# Reading a nanobody interface on ribonuclease HII, one step at a time

Target, ribonuclease HII from Clostridia: MDNLIKDMRENLNSYSFKVVSDLVKELEVNRDNKAQIKELADLLKEDKRKNVSSLGNRLEKNLNNLIKEEERVKNMYLFDKSFGDYKYVAGVDEVGRGPLAGPIVSAAVILDSSDLDDIILYINDSKKLSEHKREELSEIIKEKALSYSISMCDSKEIDEKGIGYCNNEVFIKACEGLSIKPDLVLSDGYLIKNFNGENKHVIKGDTKSACIACASIIAKVYRDNIMKEYNKKYPQYDFEKNVGYGTKTHVDALKEVGPTEIHRMSFLKNIL
Starting binder, a nanobody: EVQLVESGGGLVQAGGSLRLSCVASGIDISDHPMAWYRQPPGNERDWVATILDDTLDYADSVKGRFTVSRDNAKNTLYLQMNSLEPEDTATYYCWDWESMIWGQGTLVTVSS

A model of the two together, with the target as the first chain:
Amino acid sequence: MDNLIKDMRENLNSYSFKVVSDLVKELEVNRDNKAQIKELADLLKEDKRKNVSSLGNRLEKNLNNLIKEEERVKNMYLFDKSFGDYKYVAGVDEVGRGPLAGPIVSAAVILDSSDLDDIILYINDSKKLSEHKREELSEIIKEKALSYSISMCDSKEIDEKGIGYCNNEVFIKACEGLSIKPDLVLSDGYLIKNFNGENKHVIKGDTKSACIACASIIAKVYRDNIMKEYNKKYPQYDFEKNVGYGTKTHVDALKEVGPTEIHRMSFLKNIL
Amino acid sequence: EVQLVESGGGLVQAGGSLRLSCVASGIDISDHPMAWYRQPPGNERDWVATILDDTLDYADSVKGRFTVSRDNAKNTLYLQMNSLEPEDTATYYCWDWESMIWGQGTLVTVSS
């Protein structure tokens, strides 16, 4: 990075736009190079060529977007700390309440919030992330979290006990599976009933809370992978894409071939 | 406190158009998988359309005539219905796959 800036200070006027554009395209704007990116953007913005100065403006915009994103994520970490002087705060979220097939899945996550310079950047509501970005973040979360746990209830349990009961059970089981006992549990949307410990629910918790957002991402990736595996066994239903929701391919397959062992029979009676 | 409210139904002649709205309150539906269903008089509910991520799916009976869209700023799901036929007469419901909530329904009557 420093060598590129030095080269650009000395040689920018002799480079064609294509050379400058190619060099800039290879740059990743990240938390480690903000000062150097700022310096390069300022240098490019001062160039007489409008297409080069436009590269500088775009680079500065990307830097400013990174700074805004850092602030957003830091605020999510601070949100987790806002409930009081708790050492271990766990976030819990579920995925898969409404699909016609497959399990309901929950994850619980405890993050290290002691150093706001070491945050997991780009965490957000899992549904707002691309599949590739979700998978990347899931691995980072598993590596950096102080503890995480995943739980699920299958379609047979959902039919026997009901979705509300199973949702509450996967929250409890995910929390109990943590290697560290949390001092406070934050759940997304729904308060955990009959929980042995201090817990609160957070409306839109996956957009406000860092630990809930991380739980959301882990749970979503885990369940989507389960549905991808079922797609191999039952290709007619297109579970890889619909993940059990009632799309045209799924509805047509139900009419033509009938339900599988992973279908929630109680849902089929009430929704289809 | 959490509800979906459909509107935009009414009486329309065959070949006409209507736009249905489903407004959510107490819940943010902007990234939820959503669906439209309809219940013809005296019959069971039929699936009409699903929006899941960037994918829009339609029942064969409405494909090419109906379009689903959403406006996240208004927390609203839409169903644009064109080239309406008498067979489209039904009460239309929006459904949120995530929260598992039905709307109250809005009646569409298509006269011949």

## The site

What does the binder face? Ribonuclease HII is an enzyme that cuts the RNA strand of RNA-DNA hybrids. The patch is rich in lysine (target Lys127, Lys204, Lys220, Lys248), with a loop running through Tyr245, Gly246 and Thr247, and a greasy area around Leu100, Phe267 and Ile271.

How does the starting binder meet it? In CDR1, Asp28 forms a salt bridge with Lys204, Asp31 lies against Lys127 and Lys128, and Pro33 rests on Tyr245. CDR2 covers the 242–248 stretch, helped by framework residues Trp47 and Asp60. In CDR3, Trp95, Trp97 and Met100 cover the greasy area, while Glu98 hydrogen-bonds to Tyr245.

Structures and outcomes alike are computed, not measured, and any of them may be mistaken. Numbers run sequentially along each chain, not by an antibody scheme. Each step alters the template, meaning the best design so far.

## Step 1: Asp28→Ser and Thr50→Ser

Classify the effect of Asp28→Ser plus Thr50→Ser on predicted interface affinity: enhancing, neutral, or detrimental? Asp28 (CDR1) pairs with target Lys204. Thr50 (CDR2) touches Gly246, and its side chain hydrogen-bonds to that residue's backbone.

Prediction: detrimental, by a wide margin. The template stays. The model finds no pose it trusts, so no new contacts can be read. A likely factor is that serine has no charge to pair with Lys204.

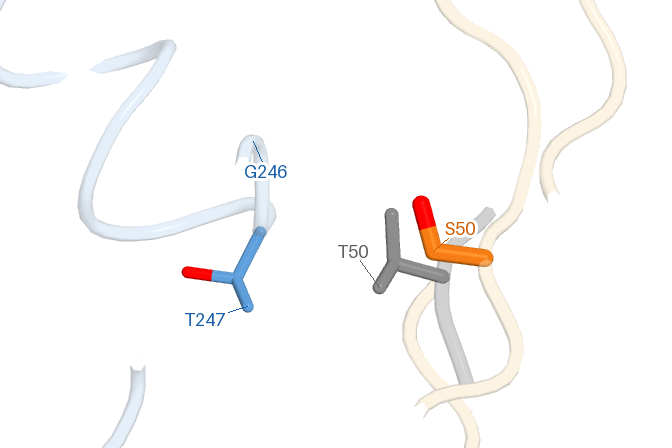
Thr50→Ser in close-up, with the old side chain gray, the new one orange, and target Gly246 and Thr247 blue. Dashes in these pictures mark polar contacts in a single prediction; the text goes by what most predictions agree on, which may be fewer bonds.

## Step 2: Thr50→Leu and Asp57→Tyr

Hypothetically, would Thr50→Leu with Asp57→Tyr make this binder better or worse at binding the target? Both sit in CDR2. Thr50 holds Gly246 as before. Asp57 lies against target Lys248, its side chain hydrogen-bonded to the lysine's backbone.

Prediction: much worse, and the template is kept. The pose is again too uncertain to give contacts. Tyrosine lacks the negative charge that suits a lysine neighbor, which may contribute, but the two changes cannot be separated.

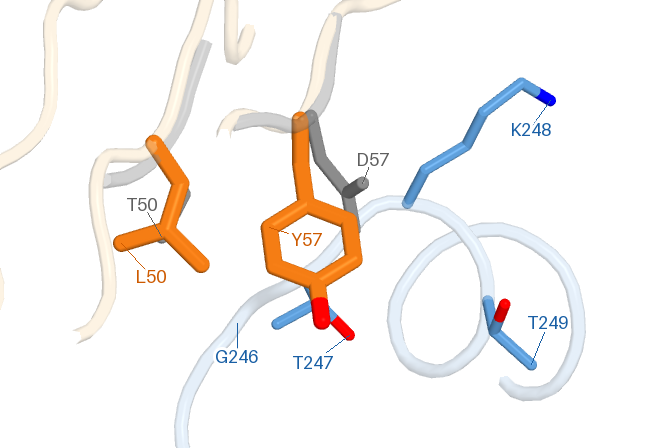
Thr50→Leu and Asp57→Tyr, laid onto the template's pose, near target Gly246, Thr247, Lys248 and Thr249.

## Step 3: Trp97→Tyr and Met100→Phe

Pick the right word for the predicted binding of the Trp97→Tyr, Met100→Phe variant: stronger or weaker? Both are in CDR3. Trp97 covers target Leu100, Tyr245, Gly246 and Ile271. Met100 touches Arg97, Gly98, Ile163 and Phe267.

Prediction: weaker, and far so. The template does not change. Here the contacts can be read: Tyr97 keeps Leu100 and Tyr245, gains Gly98 and hydrogen-bonds to the backbone of Gly246, while Phe100 keeps only Ile163 and Phe267. With so much contact retained, the size of the drop is not explained.

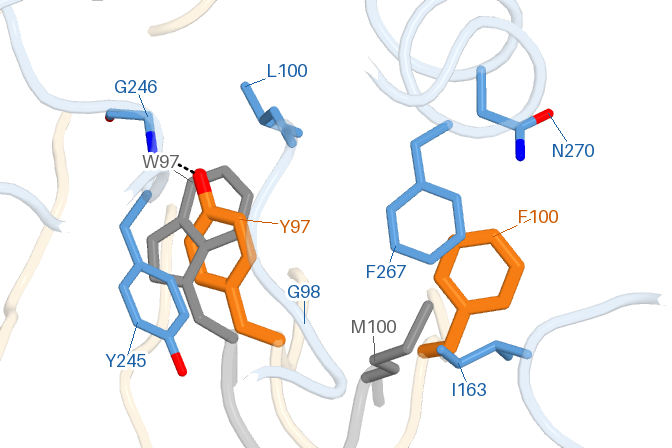
Trp97→Tyr and Met100→Phe among target residues including Gly98, Leu100, Ile163, Tyr245, Gly246 and Phe267.

## Step 4: Thr50→Gly and Leu56→Pro

Quick sanity check on Thr50→Gly plus Leu56→Pro in CDR2: gain, loss, or wash? Thr50 makes its hydrogen bond to Gly246. Leu56 has no steady contact with the target.

Prediction: gain, a plain one. Both substitutions carry forward into a new template. Neither Gly50 nor Pro56 holds a steady target contact, so the contacts do not explain the improvement. Proline may stiffen the loop, but that is only a guess.

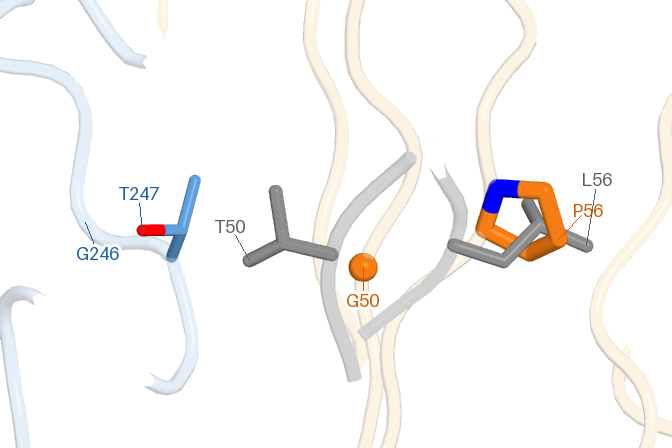
Thr50→Gly and Leu56→Pro, with target Gly246 and Thr247.

## Step 5: Asp31→Ile and Pro33→Arg

Summarise the predicted binding consequence of Asp31→Ile with Pro33→Arg, both in CDR1. Asp31 lies against target Lys127, though close to the like-charged Asp125. Pro33 rests on Tyr245.

Prediction: greatly reduced binding, so the template stands. No reliable pose emerges. Arginine is much bulkier than proline and may not fit against Tyr245, though isoleucine's loss of charge beside Lys127 could matter too.

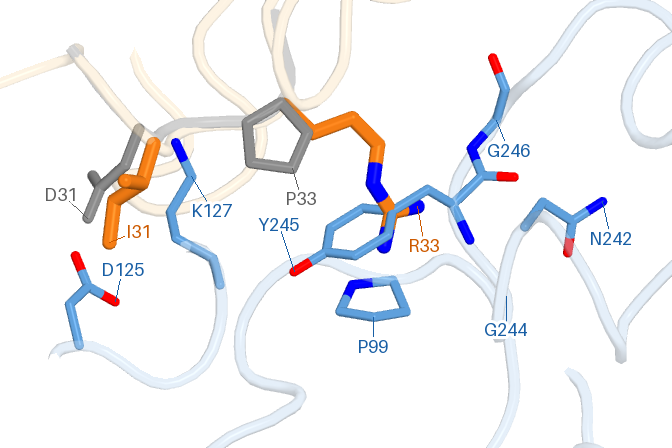
Asp31→Ile and Pro33→Arg, laid onto the template's pose, near target residues including Asp125, Lys127 and Tyr245.

## Step 6: Asp28→Asn and Leu52→Arg

Classify the effect of Asp28→Asn plus Leu52→Arg on predicted affinity: enhancing, neutral, or detrimental? Asp28 bridges to target Lys204. Leu52, in CDR2, touches Asn242.

Prediction: strongly detrimental, and the template is unchanged. The contacts are lost to an uncertain pose. Asparagine is close to aspartate in size but uncharged, so losing the salt bridge is a plausible part of the cost.

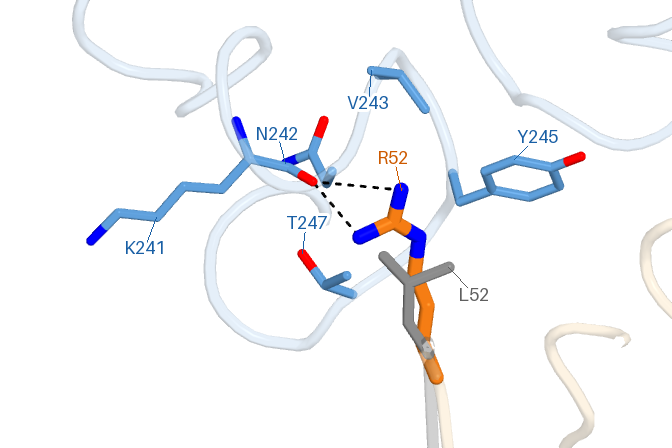
Leu52→Arg beside target Lys241, Asn242, Val243, Tyr245 and Thr247.

## Step 7: Asp31→Glu and Asp57→Tyr

Would Asp31→Glu with Asp57→Tyr, hypothetically, leave the binder better or worse at binding? Asp31 lies against target Lys127. Asp57 hydrogen-bonds to the backbone of Lys248.

Prediction: far worse, and the template remains. The modelled pose is not dependable. Glutamate preserves the charge at 31, so the loss of the acid at 57 is the easier suspect, but the pair does not prove it.

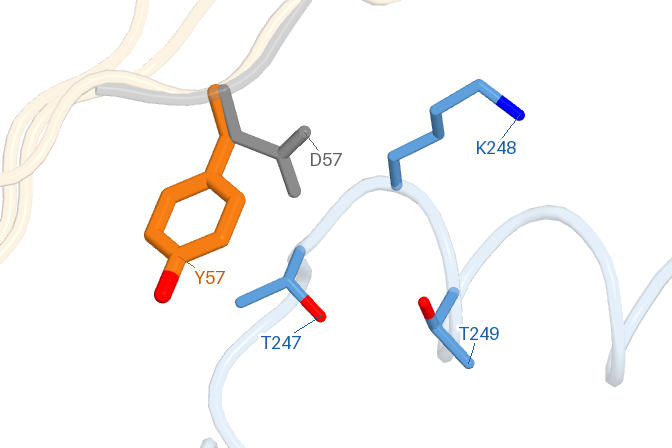
Asp57→Tyr, laid onto the template's pose, near target Thr247, Lys248 and Thr249.

## Step 8: Asp28→Phe and Pro33→Ile

Pick the right word for the predicted binding of the Asp28→Phe, Pro33→Ile variant: stronger or weaker? In CDR1, Asp28 pairs with target Lys204 and Pro33 touches Tyr245.

Prediction: weaker by a large margin, with no change of template. The model commits to no pose. Phenylalanine cannot form a salt bridge with Lys204, which probably hurts.

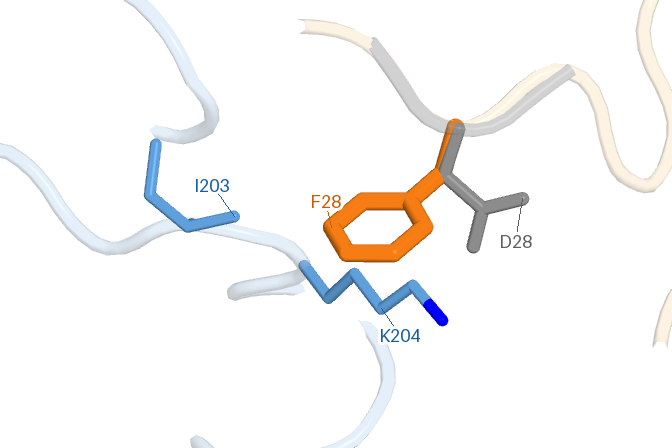
Asp28→Phe, laid onto the template's pose, near target Ile203 and Lys204.

## Step 9: Asp57→His and Tyr58→Trp

Quick sanity check on Asp57→His plus Tyr58→Trp: gain, loss, or wash? In CDR2, Asp57 holds target Lys248, while Tyr58 only grazes the same lysine.

Prediction: loss, a heavy one. The template is retained, and the new side chains cannot be placed with confidence. Histidine gives up aspartate's negative charge next to a lysine, a reasonable partial cause.

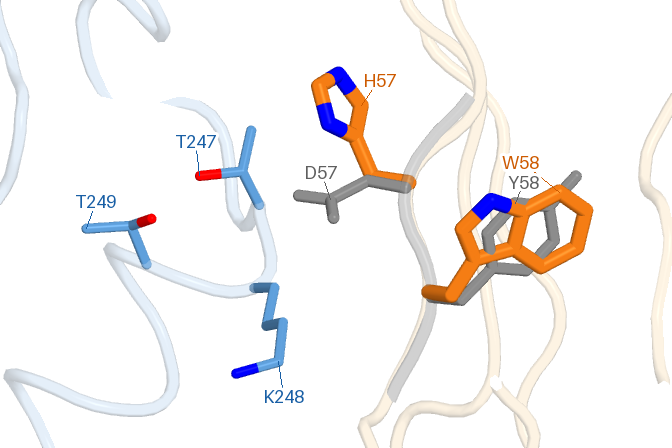
Asp57→His and Tyr58→Trp, laid onto the template's pose, near target Thr247, Lys248 and Thr249.

## Step 10: Asp28→Ser and Leu52→Thr

Summarise the predicted binding consequence of Asp28→Ser with Leu52→Thr. Asp28 has its salt bridge to target Lys204, and Leu52 touches Asn242.

Prediction: sharply reduced binding, leaving the template in place. No contacts can be trusted. Threonine is smaller and more polar than leucine, so it may fill the spot poorly, but the lost charge at 28 is an equal candidate.

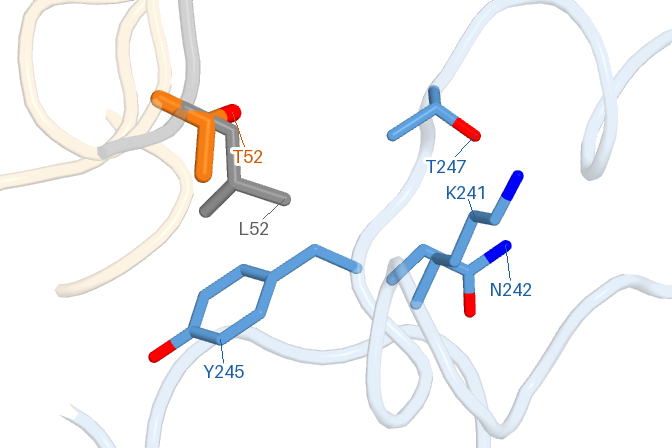
Leu52→Thr beside target Lys241, Asn242, Tyr245 and Thr247.

## Step 11: Leu52→Ile and Tyr58→Lys

Classify the effect of Leu52→Ile plus Tyr58→Lys on predicted affinity: enhancing, neutral, or detrimental? Leu52 touches target Asn242, and Tyr58 makes marginal contact with Lys248.

Prediction: detrimental, again by a lot, and the template holds. The pose is unresolved. A lysine at 58 would bring positive charge toward Lys248, which may repel it.

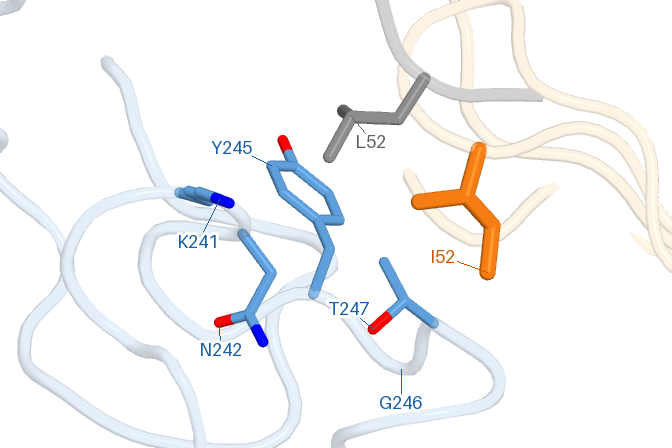
Leu52→Ile beside target Lys241, Asn242, Tyr245, Gly246 and Thr247.

## Step 12: Pro33→Thr and Trp97→Gly

Hypothetically, is the binder better or worse at binding with Pro33→Thr and Trp97→Gly? Pro33 rests on target Tyr245. Trp97 covers Leu100, Tyr245, Gly246 and Ile271.

Prediction: much worse, so the template carries on as it was. The pose is not credible enough to read. Glycine has no side chain to replace the large aromatic surface of tryptophan, a likely contributor.

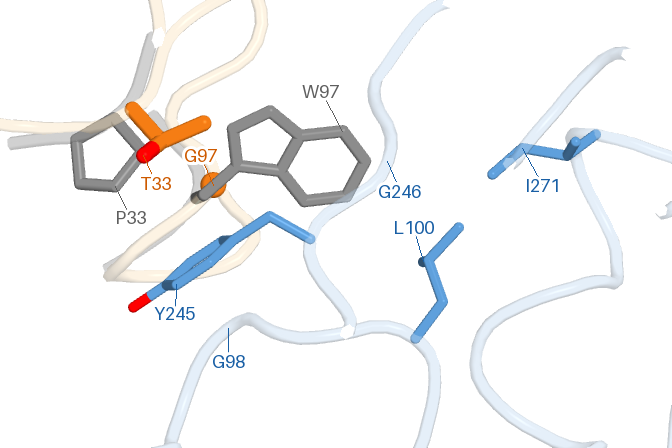
Pro33→Thr and Trp97→Gly near target Gly98, Leu100, Tyr245, Gly246 and Ile271.

## Step 13: Trp97→Tyr and Met100→Gln

Pick the right word for the predicted binding of the Trp97→Tyr, Met100→Gln variant: stronger or weaker? Trp97 has the same four target neighbors, and Met100 touches Gly98, Ile163 and Phe267.

Prediction: stronger, plainly so. Both substitutions join the template. Tyr97 touches Gly98, Leu100, Tyr245 and Gly246, and its side chain hydrogen-bonds to the backbone of Gly246. Gln100 keeps only Phe267. The new hydrogen bond may help, but step 3 had it too, so it cannot be the whole story.

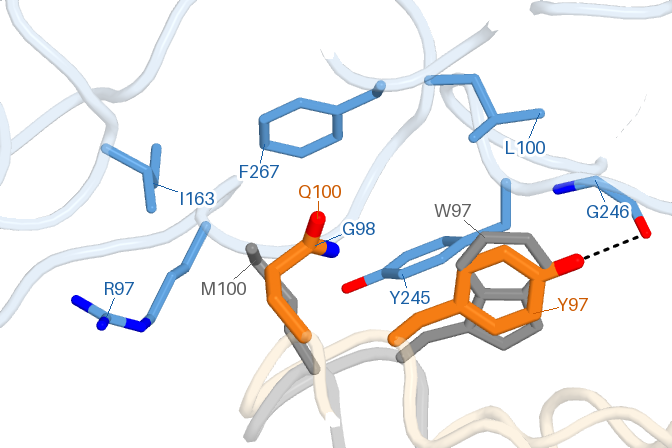
Trp97→Tyr and Met100→Gln among target residues including Gly98, Leu100, Tyr245, Gly246 and Phe267.

## Step 14: Asp28→Tyr and Leu52→Gln

Quick sanity check on Asp28→Tyr plus Leu52→Gln: gain, loss, or wash? Asp28 bridges to target Lys204, and Leu52 now touches both Asn242 and Tyr245.

Prediction: loss, and a large one. The template is untouched, and no firm pose appears. Tyrosine cannot replace the charge facing Lys204, which may be part of the reason.

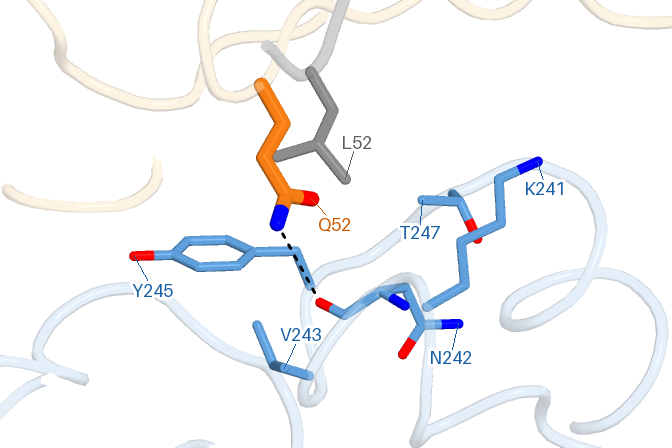
Leu52→Gln beside target Lys241, Asn242, Val243, Tyr245 and Thr247.

## Step 15: Gly50→Ile and Asp53→Tyr

Summarise the predicted binding consequence of Gly50→Ile with Asp53→Tyr. Both sit in CDR2, and neither old residue has a steady target contact.

Prediction: enhanced binding, a plain improvement, and both changes enter the template. Ile50 touches target Gly246 and Thr247. Tyr53 lies against Lys127 and hydrogen-bonds to Lys220. Two idle positions now make contact, which probably helps, though their shares are unknown.

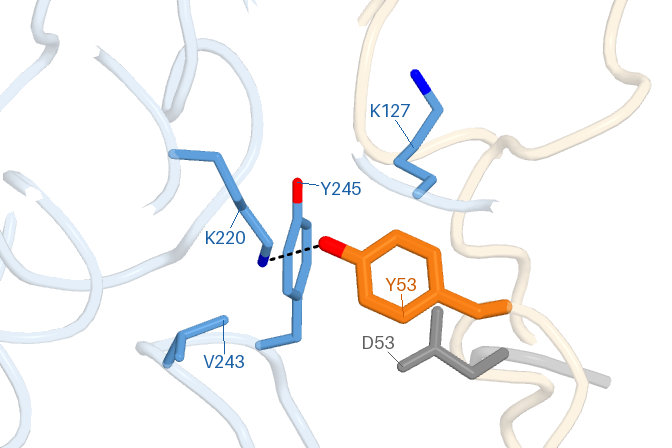
Asp53→Tyr near target Lys127, Lys220, Val243 and Tyr245.

## Step 16: Leu52→Met and Tyr97→Phe

Classify the effect of Leu52→Met plus Tyr97→Phe on predicted affinity: enhancing, neutral, or detrimental? Leu52 touches target Asn242 and Tyr245. Tyr97 touches Gly98, Leu100 and Tyr245, with its hydrogen bond to the Gly246 backbone.

Prediction: detrimental, by a wide margin, so the template is kept. The pose is not trustworthy. Phenylalanine lacks tyrosine's hydroxyl and cannot make that hydrogen bond, a plausible part of the loss.

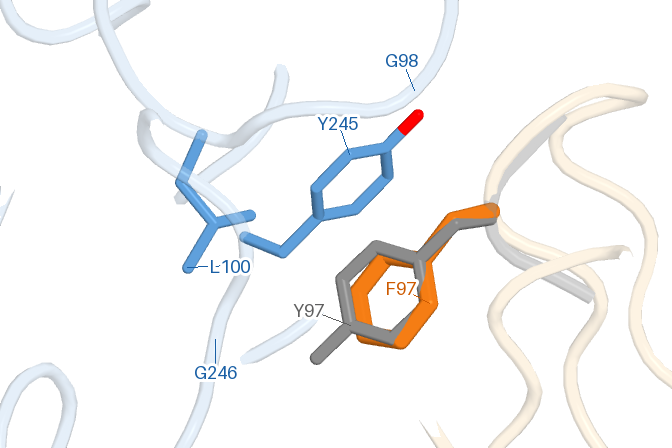
Tyr97→Phe near target Gly98, Leu100, Tyr245 and Gly246.

## The design that results

Which design is best overall? It is the template left by step 15, with Ile50, Tyr53, Pro56, Tyr97 and Gln100. It is predicted to bind far better than the start, through a confidently modelled interface.

Final binder: EVQLVESGGGLVQAGGSLRLSCVASGIDISDHPMAWYRQPPGNERDWVAIILYDTPDYADSVKGRFTVSRDNAKNTLYLQMNSLEPEDTATYYCWDYESQIWGQGTLVTVSS

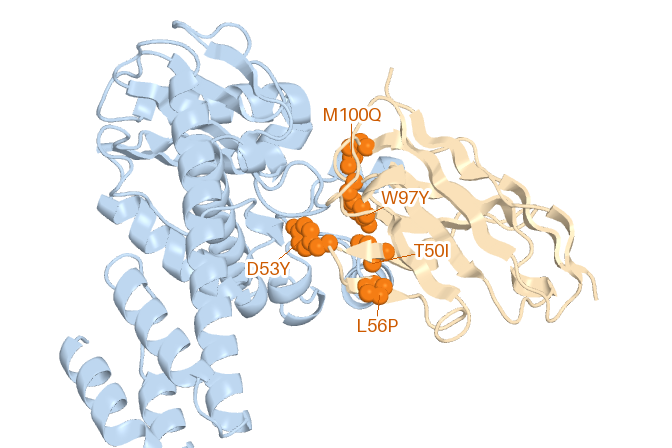
The whole final complex, with the target pale blue, the binder pale orange, and side chains that differ from the start as orange spheres.

## What does this target want from a binder?

The predictions favor acids facing the lysines. Asp28 opposite Lys204 and Asp57 at Lys248 look worth keeping: every variant that replaced either is predicted far worse, though always alongside another change. Asp31 near Lys127 fits the same pattern, with less evidence.

They also favor leaving Leu52 and Pro33 alone. Arginine, threonine, isoleucine, glutamine and methionine at 52, and arginine, isoleucine and threonine at 33, all came in losing pairs.

Position 97 favors an aromatic side chain with a hydroxyl, since tyrosine reaches the Gly246 backbone. Its partner matters: tyrosine did well with Gln100 but poorly with Phe100, in a different template. Position 50 accepts glycine or isoleucine in winning pairs, while serine and leucine appeared in losing ones. Tyrosine at 53 adds reach to Lys127 and Lys220.

What is best avoided? Swapping out the acids that face lysines, adding positive charge near Lys248, and stripping position 97 down to glycine. Trp47, Asp60, Trp95, Glu98 and Trp102 also touch the target, but they were never varied, so their importance remains open.